Mutations in a minibinder against a putative BLUF domain protein

The target was a putative BLUF domain-containing protein from Octadecabacter arcticus.

Target sequence: MQRSHSTAYADISAADVYEIATRSSEANIENKITGALAFDGEKFCQCLEGKHESVQNLIETIQKDGRNSDLEVIAEKAITVRYFGDWSMLYVDGQGFSPVTDAMNF

Starting binder sequence: DDDDDDDDGRLVRTMMIIRPGEGGSPADVLRQIFEADYELAKNASDPVEFPLNYAGLEPLFEAHPELRALAEALERAIEEARRRQ

The two are predicted to dock like this:
């Protein structure tokens, strides 16, 4: 058991982020979540790809902290090939969320 | 390839709309999304990879500078944590 004075006065977010990043670099790619987020000026469209359990955990975490936001799942399907290679942020200007929604046609 | 429901290894693609609630703003939603990624990875035994790419968000940040400040602060904290080892 190794916890000799590692975090007495933690600037907790930075140290915790470092530990999380290190663990994530070791995780097998099956646990990786990829996807995209788009914003149209008022609301976001988010698409997530990954193991069902991992995606649901993230969605539930967003919803638990989201008393000031509304999240609605509008589509879900099983896939064998990812559309997004990394977790990306996209801005859309004008109509629709096609940069993100095109994934459902893939 | 749908003959057997193999839930353990099956990947999904899930799409959702997220809107600011009453009294909220797009910055609040973005903060919530980023913080959820962080909280899940911090508390999970099987952490989520956290590689954010903001290149597509420049127009958003120009219109909403508070979102840029939030994203840059979070990204900087992650980079500094990685480089302090």
């Amino acid at each position: 058991m190794q916890r000799s004075h590692s975090t007495a006065y933690a600037d907790i977010s930075a140290a915790d982020v470092y530990e999380i990043a290190t663990r994530s670099s070791e995780a097998n790619i099956e646990n990786k979540i990829t996807g995209a987020l788009a914003f149209d000026g008022e609301k976001f469209c988010q698409c997530l790809e990954g193991k069902h359990e991992s995606v649901q955990n993230l969605i539930e975490t967003i919803q638990k902290d989201g008393r000031n936001s509304d999240l609605e799942v509008i589509a879900e399907k099983a896939i064998t090939v990812r559309y997004f290679g990394d977790w990306s942020m996209l801005y859309v200007d004008g109509q629709g969320f096609s940069p993100v929604t095109d994934a459902m046609n893939f | 390839d749908d003959d057997d429901d193999d839930d353990d290894g099956r990947l999904v693609r899930t799409m959702m709309i997220i809107r600011p609630g009453e009294g909220g703003s797009p910055a609040d939603v973005l903060r919530q999304i980023f913080e959820a990624d962080y909280e899940l990875a911090k508390n999970a035994s099987d952490p989520v990879e956290f590689p954010l790419n903001y290149a597509g968000l420049e127009p958003l940040f120009e219109a909403h500078p508070e979102l840029r400040a939030l994203a840059e602060a979070l990204e900087r904290a992650i980079e500094e944590a990685r480089r302090r080892q």

All structures and outcomes below were computed, and none was measured in an experiment.

Variant 1. Tyrosine 54 to leucine was combined with histidine 64 to glutamate. Binder Tyr54 had grazed target Met89, while His64 had no lasting contact. The pair left predicted binding about where it was, and the parent sequence was kept. Neither new residue held a contact, suggesting that little depended on these side chains.

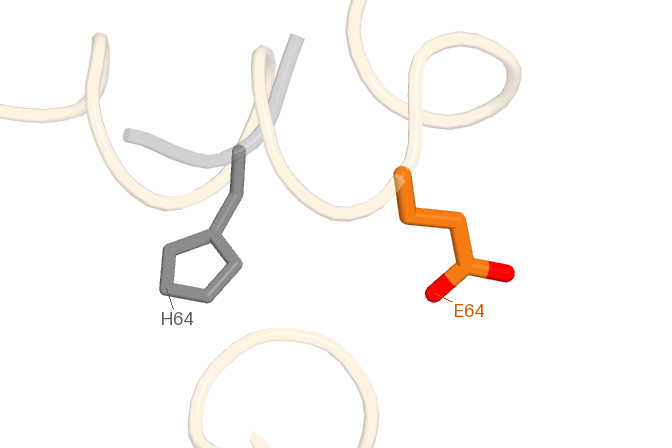
Histidine 64 to glutamate, with the old side chain in gray laid onto the new pose, the new one in orange, and no target residue (blue in close-ups) near enough to draw. Only one of the repeated predictions is pictured each time, with dashes for its possible hydrogen bonds; the text counts only contacts that most of the models share.

Variant 2. The mutations were aspartate 37 to isoleucine and arginine 82 to valine. Binder Asp37 had brushed target Leu58, and Arg82 had no steady partner. The prediction was affinity-neutral, so the parent sequence stayed. Ile37 packed against target Trp87, but binder Ile17 lost target Lys43 and Phe97, which may have offset any gain.

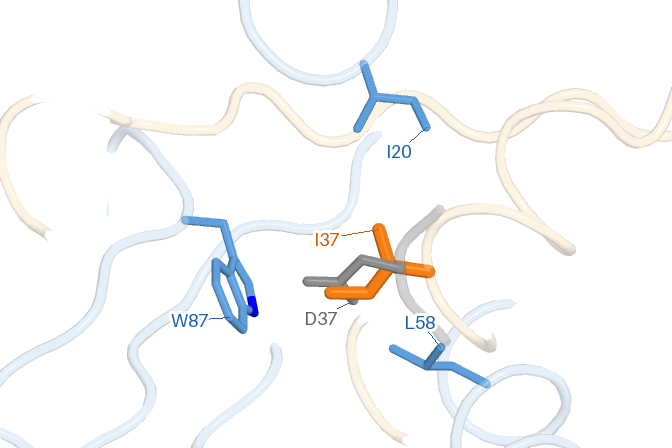
Aspartate 37 to isoleucine, with target Ile20, Leu58 and Trp87.

Variant 3. Leucine 11 to isoleucine came with alanine 41 to arginine. In the binder's strand, Leu11 had packed against target Gly50, Lys51 and Ile79, also forming a backbone hydrogen bond with Ile79. Ala41 had no stable contact. Predicted binding came out about equal to that of the parent sequence, which was retained. Ile11 preserved all those contacts, as might be expected of a similar side chain suited to strands, and Arg41 only grazed target Ser88.

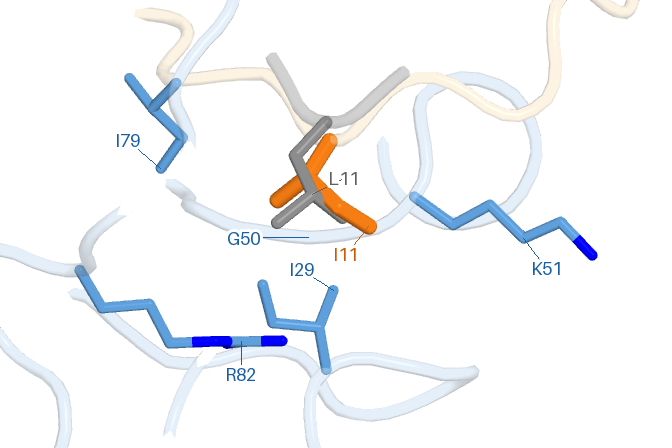
Leucine 11 to isoleucine, with target Gly50, Lys51 and Ile79.

Variant 4. Alanine 41 to valine was paired with valine 48 to serine. Of the two binder residues, only Val48 had touched the target, lightly, at Ser24. These mutations left modelled binding essentially unchanged, and neither was kept. The pose shifted, but neither new side chain found a steady partner.

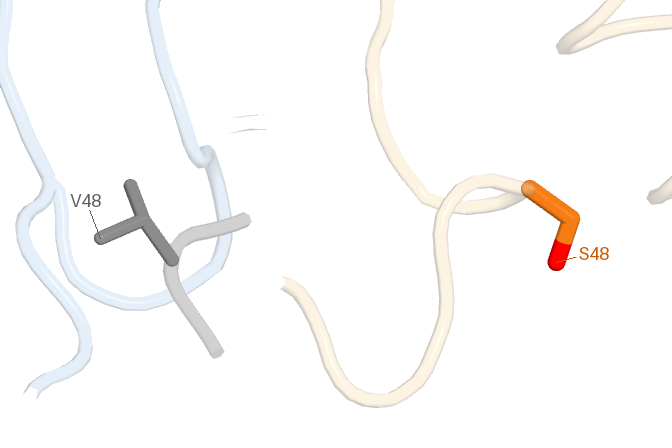
Valine 48 to serine, with the old binder laid onto the new pose and no target residue in range.

Variant 5. Aspartate 37 to glutamine altered the binder helix residue that brushed target Leu58. It was predicted to be affinity-enhancing, and the variant became the parent sequence. Gln37 lightly touched target Leu58 and Trp87, and binder Pro51 gained packing against target Lys32. A neutral amide may suit this hydrophobic edge better than a carboxylate, although charge removal alone seemed insufficient, since the variant with isoleucine here had brought no gain.

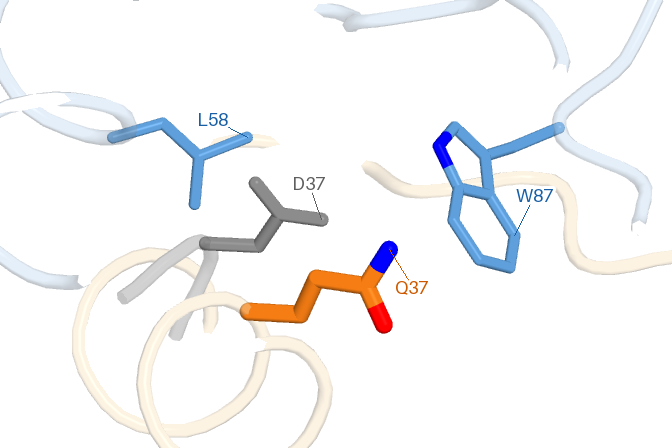
Aspartate 37 to glutamine, with target Leu58 and Trp87.

Variant 6. Arginine 31 to leucine and tyrosine 38 to aspartate changed two binder helix residues without steady target contacts. Predicted binding came out weaker than for the parent sequence, and both were dropped. Leu31 packed against target Tyr9 and Asp38 against target Ile20, while binder Pro51 lost target Lys32. Placing a charge against a hydrophobic residue may have been costly, but the two effects could not be separated.

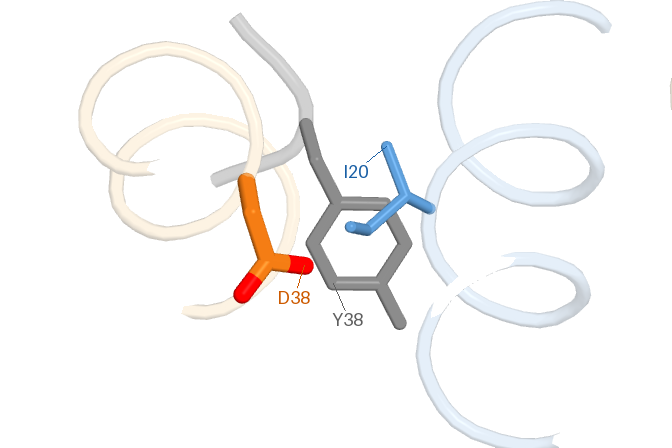
Tyrosine 38 to aspartate, with target Ile20 and the old binder laid onto the new pose.

Variant 7. Glycine 21 to proline accompanied alanine 41 to tyrosine. Binder Gly21 had made a backbone hydrogen bond with target Asn68, and Ala41 had no lasting contact. The pair shifted predicted binding unfavorably and was discarded. Pro21 packed against target Asn68 and Ser69 without the hydrogen bond, Tyr41 found no partner, and the pose moved. Proline's rigidity and missing amide hydrogen offered a plausible cause, though tyrosine may have contributed.

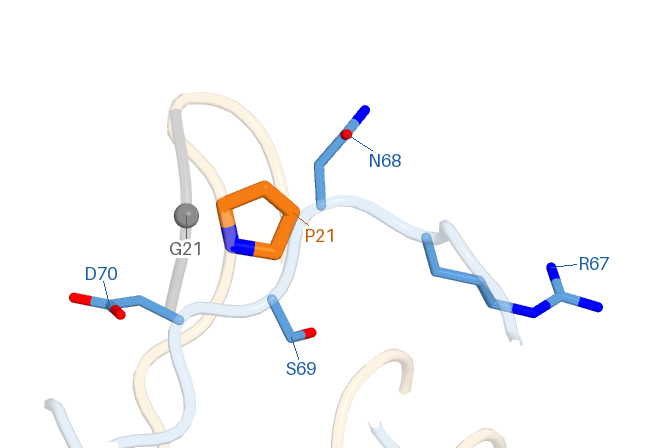
Glycine 21 to proline, with target Arg67, Asn68, Ser69 and Asp70.

Variant 8. The mutations were arginine 13 to histidine and glutamate 39 to valine. Binder Arg13 had formed a salt bridge with target Glu49, hydrogen-bonded to the backbone of target Val81 and Ala103, and packed against Cys47, Ile79 and Met104. Binder Glu39 had rested on target Thr61. The prediction was affinity-neutral, and the parent sequence stood. In a shifted pose, His13 kept the packing and hydrogen-bonded to Glu49, while Val39 lost contact. Histidine also removed a positive charge near target Lys77, perhaps compensating for the lost salt bridge.

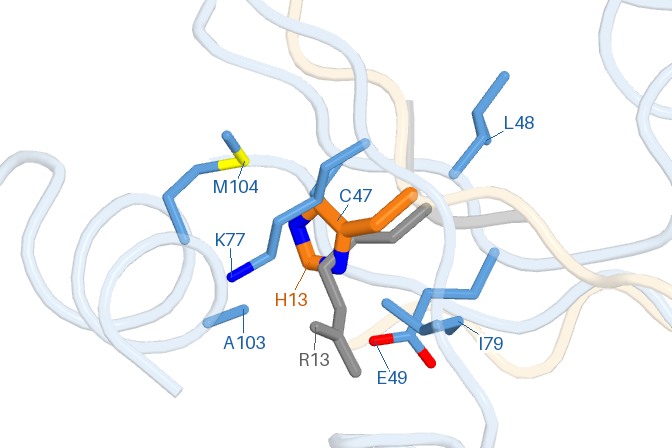
Arginine 13 to histidine, with target Cys47, Glu49, Lys77, Ile79 and Met104.

Variant 9. Serine 45 to methionine changed a binder loop residue with no stable target contact. Computed binding came out about equal to that of the parent sequence, so the mutation was not adopted. Met45 likewise found no steady partner for its longer side chain.

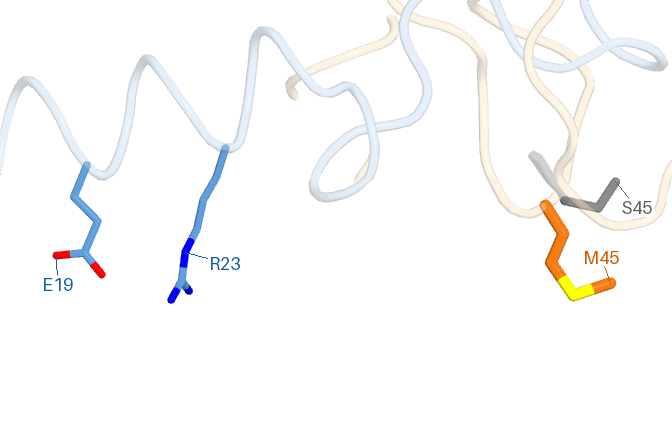
Serine 45 to methionine, with target Glu19 and Arg23.

Variant 10. Valine 12 to proline was combined with alanine 41 to proline. Binder Val12 had paired its backbone with target Gly50 and packed against target His52 and Val55, whereas Ala41 had no steady contact. The mutations shifted predicted binding very unfavorably and were dropped. The variant could not be placed on the target with confidence. Proline could have disrupted the strand pairing at position 12, the helix at position 41, or both.

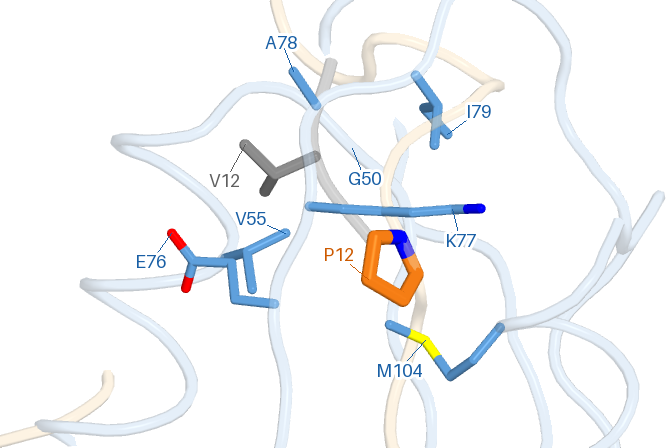
Valine 12 to proline, laid onto the parent's pose, with target Gly50, Val55 and Ile79.

Variant 11. Isoleucine 33 to tyrosine replaced a binder helix residue that packed against target Leu37 and Ile62. It was predicted to be affinity-reducing and was not kept. Tyr33 lost both contacts and only skimmed target Gln46 and Trp87, while binder Ala36 also lost Ile62. The large ring probably fitted this aliphatic patch poorly.

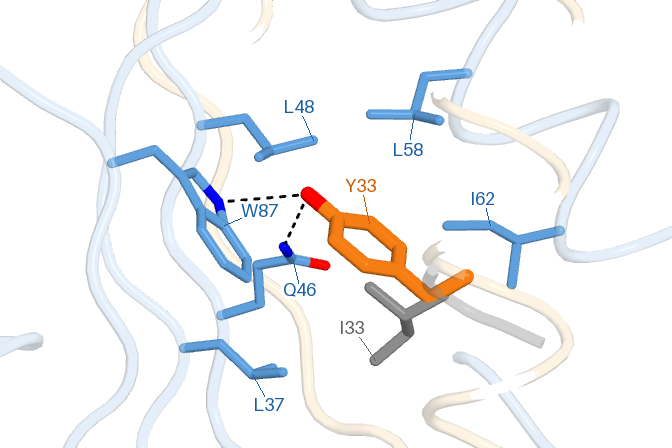
Isoleucine 33 to tyrosine, with target Leu37, Gln46, Ile62 and Trp87.

Variant 12. Isoleucine 18 to proline fell at the end of the binder's strand, where Ile18 had paired its backbone with target Phe44 and packed against target Leu71. Predicted binding came out far weaker than for the parent sequence, which was retained. Pro18 touched target Lys43, Phe44 and Leu71, but the backbone hydrogen bond was gone. Extra packing apparently could not replace strand pairing.

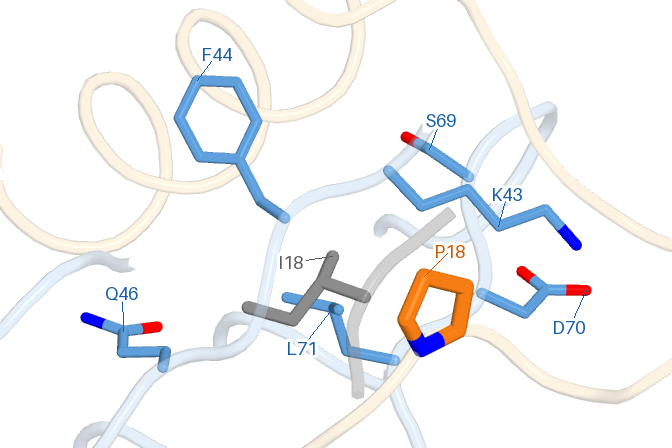
Isoleucine 18 to proline, with target Lys43, Phe44 and Leu71.

Variant 13. Leucine 11 to isoleucine was joined by isoleucine 33 to leucine. Binder Leu11 had contacted target Gly50, Lys51 and Ile79, and binder Ile33 had contacted target Leu37 and Ile62. The pair shifted modelled binding unfavorably and was discarded. Both new residues kept those partners, although the pose moved, so their contacts did not explain the loss. Because Ile11 had been tolerated in variant 3, side-chain shape at position 33 was the likelier cause.

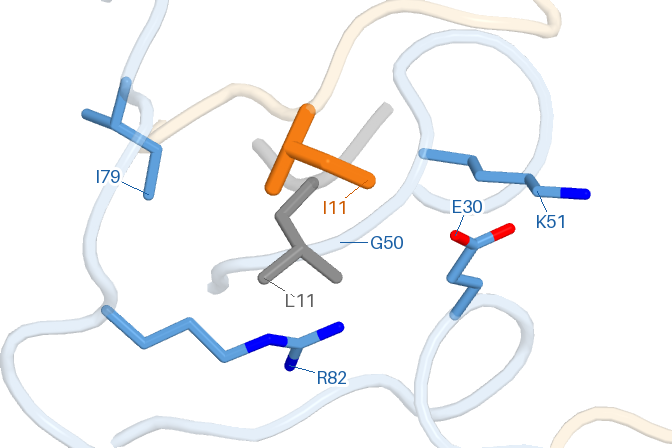
Leucine 11 to isoleucine, with target Glu30, Gly50, Lys51 and Ile79.

Variant 14. The mutations were isoleucine 17 to valine and isoleucine 33 to aspartate. Binder Ile17 had packed against target Cys45, Ile74 and Phe97, and binder Ile33 against target Leu37 and Ile62. The pair was predicted to be strongly affinity-reducing and was dropped. In a shifted pose, Val17 kept its backbone bond to target Glu72 but lost Cys45 and Phe97. Asp33 traded its packing for hydrogen bonds to target Gln46 and Tyr91. Lost hydrophobic contact at either position, and a charge in the interface, could have been responsible.

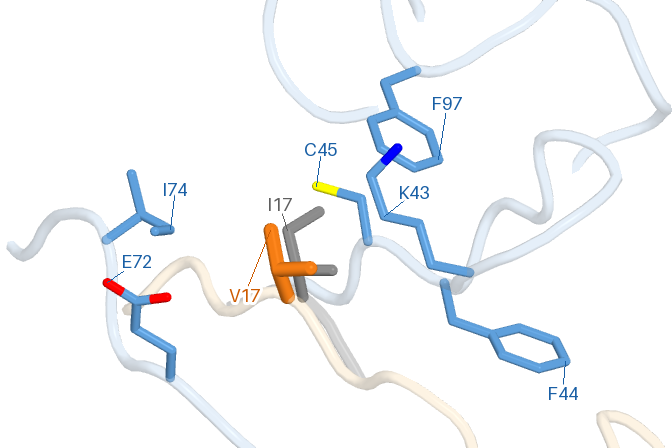
Isoleucine 17 to valine, with target Lys43, Cys45, Ile74 and Phe97.

Variant 15. Leucine 60 to phenylalanine came with leucine 74 to valine. Leu60, in the binder's second helix, had packed against target Phe39 and Met89, while Leu74 had no steady contact. Predicted binding came out stronger, and this variant became the parent sequence. Phe60 packed against target Phe39 and Tyr91, and Val74 stayed off the target. A ring among aromatic neighbors was a plausible source of the gain, though neither mutation was tested alone.

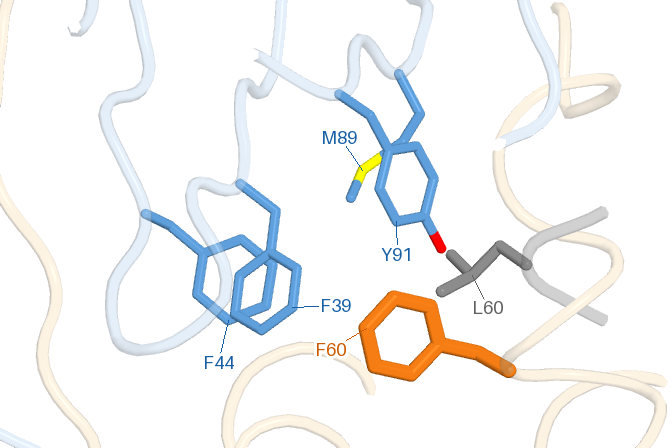
Leucine 60 to phenylalanine, with target Phe39, Phe44, Met89 and Tyr91 and the old binder laid onto the new pose.

Variant 16. Leucine 30 to phenylalanine was paired with aspartate 46 to threonine. Binder Leu30 had packed against target Phe44, and binder Asp46 had hydrogen-bonded to target Asn31. The mutations shifted predicted binding unfavorably, and the parent sequence stayed. Phe30 reached target Leu37, Phe44 and Met89, but Thr46 lost Asn31, as did the backbone of binder Glu49. Loosening of this loop or crowding by the ring may have outweighed the new packing.

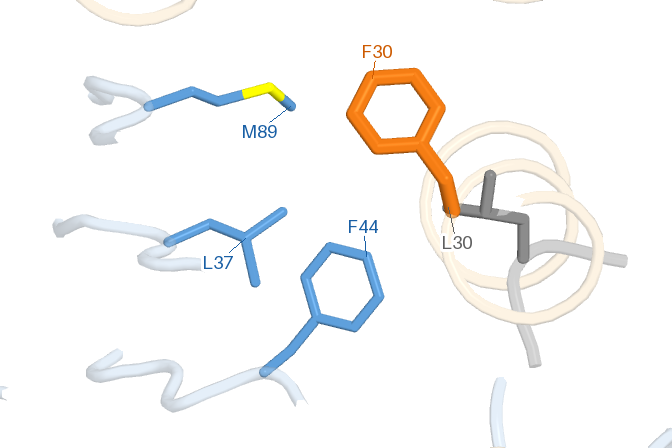
Leucine 30 to phenylalanine, with target Leu37, Phe44 and Met89.

Variant 17. Aspartate 1 to asparagine and aspartate 6 to glycine changed the binder's acidic N-terminal tail, where neither residue had a lasting contact. The pair was predicted to be affinity-enhancing and entered the parent sequence. Neither new residue engaged the target, though binder Asn53 gained packing against target Asp86. Less repulsion from the net-negative target may have helped, but local contacts gave no explanation.

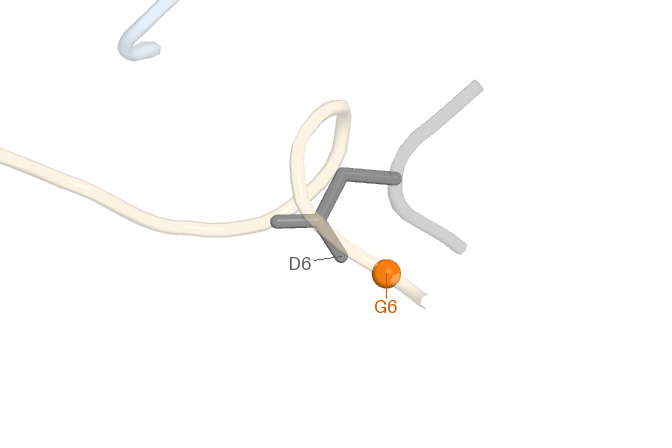
Aspartate 6 to glycine, with no target residue near enough to draw.

Variant 18. Isoleucine 18 to methionine was combined with leucine 30 to phenylalanine. Binder Ile18 had paired with the backbone of target Phe44 and packed against target Leu71, and binder Leu30 had rested on Phe44. Computed binding came out far weaker than for the parent sequence, and both were discarded. Met18 kept those contacts and added target Gln46. Phe30 spread onto target Leu37, Met89 and Tyr91, while binder Phe60 lost Tyr91 and binder Ile33 lost target Trp87. The ring may have displaced its neighbors, though methionine's part remained unresolved.

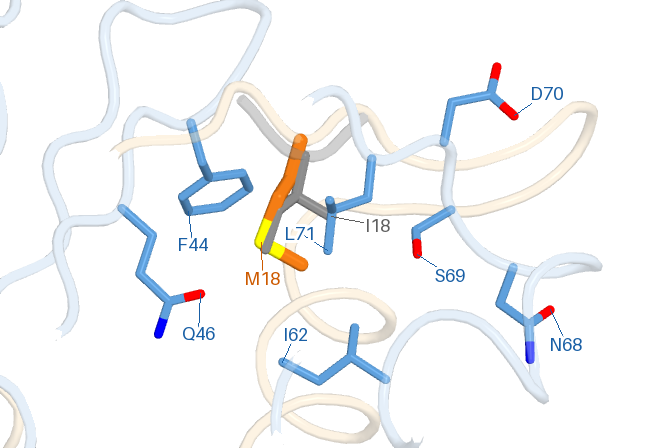
Isoleucine 18 to methionine, with target Phe44, Gln46, Ile62 and Leu71.

Variant 19. The mutations were phenylalanine 50 to leucine and proline 51 to valine, in a binder loop. Phe50 had packed against target Ile33 and Leu58. Pro51 had packed against target Thr34 and Asp86, with a backbone bond to Trp87. The pair shifted predicted binding unfavorably and was not kept. Leu50 lost Leu58, and Val51 bonded instead to the backbone of target Ile33 and Gly35. Binder Leu52 lost Trp87 and binder Asn53 lost its hydrogen bond to Asp86, suggesting that the loop had rearranged.

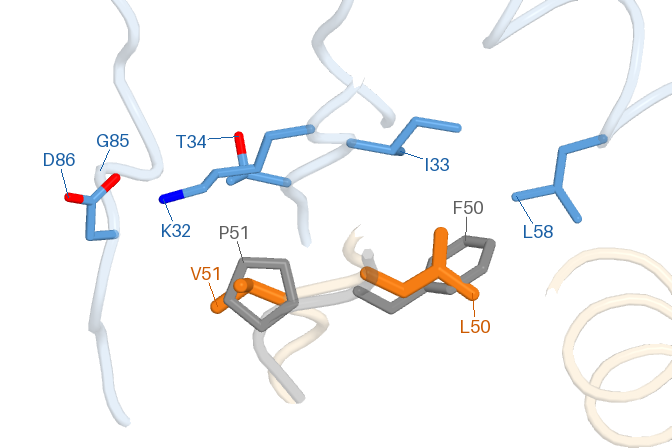
Phenylalanine 50 to leucine and proline 51 to valine, with target Ile33, Thr34, Leu58 and Asp86 and the old binder laid onto the new pose.

The best design was variant 17, which carried Asn1, Gly6, Gln37, Phe60 and Val74. Its modelled interface was confident, and it was predicted to bind far better than the starting binder.

Final binder sequence: NDDDDGDDGRLVRTMMIIRPGEGGSPADVLRQIFEAQYELAKNASDPVEFPLNYAGLEPFFEAHPELRALAEAVERAIEEARRRQ

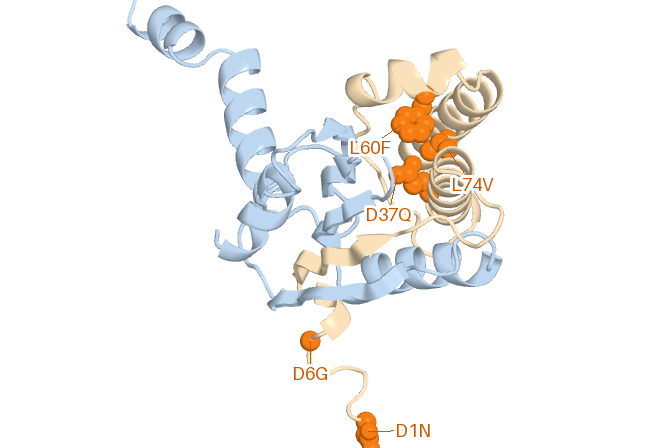
The final complex, with the target in pale blue, the binder in pale orange and the side chains that differ from the start as orange spheres.

Overall, the predictions favored a binder strand, residues 11 to 18, paired by backbone hydrogen bonds with target Phe44 to Gly50 on one side and Glu72 to Ile79 on the other. It carried hydrophobic side chains at 11, 12 and 15 to 18, and arginine or histidine at 13 facing target Glu49. In the binder's first helix, they favored aliphatic residues against the target's hydrophobic surface: leucine at 30 on Phe44 and isoleucine at 33 on Leu37 and Trp87, with glutamine at 37 nearby.

Further along the binder, the favored design kept Asp46 bonded to target Asn31, Phe50 and Pro51 holding the loop between target Ile33 and Trp87, and an aromatic residue at 60 against target Phe39 and Tyr91. A less acidic tail was also preferred. The predictions argued against proline in or just after the strand, any tested replacement of binder Ile33, and phenylalanine at 30, although most of these mutations were seen only in pairs. Added contacts alone did not reliably improve predicted binding.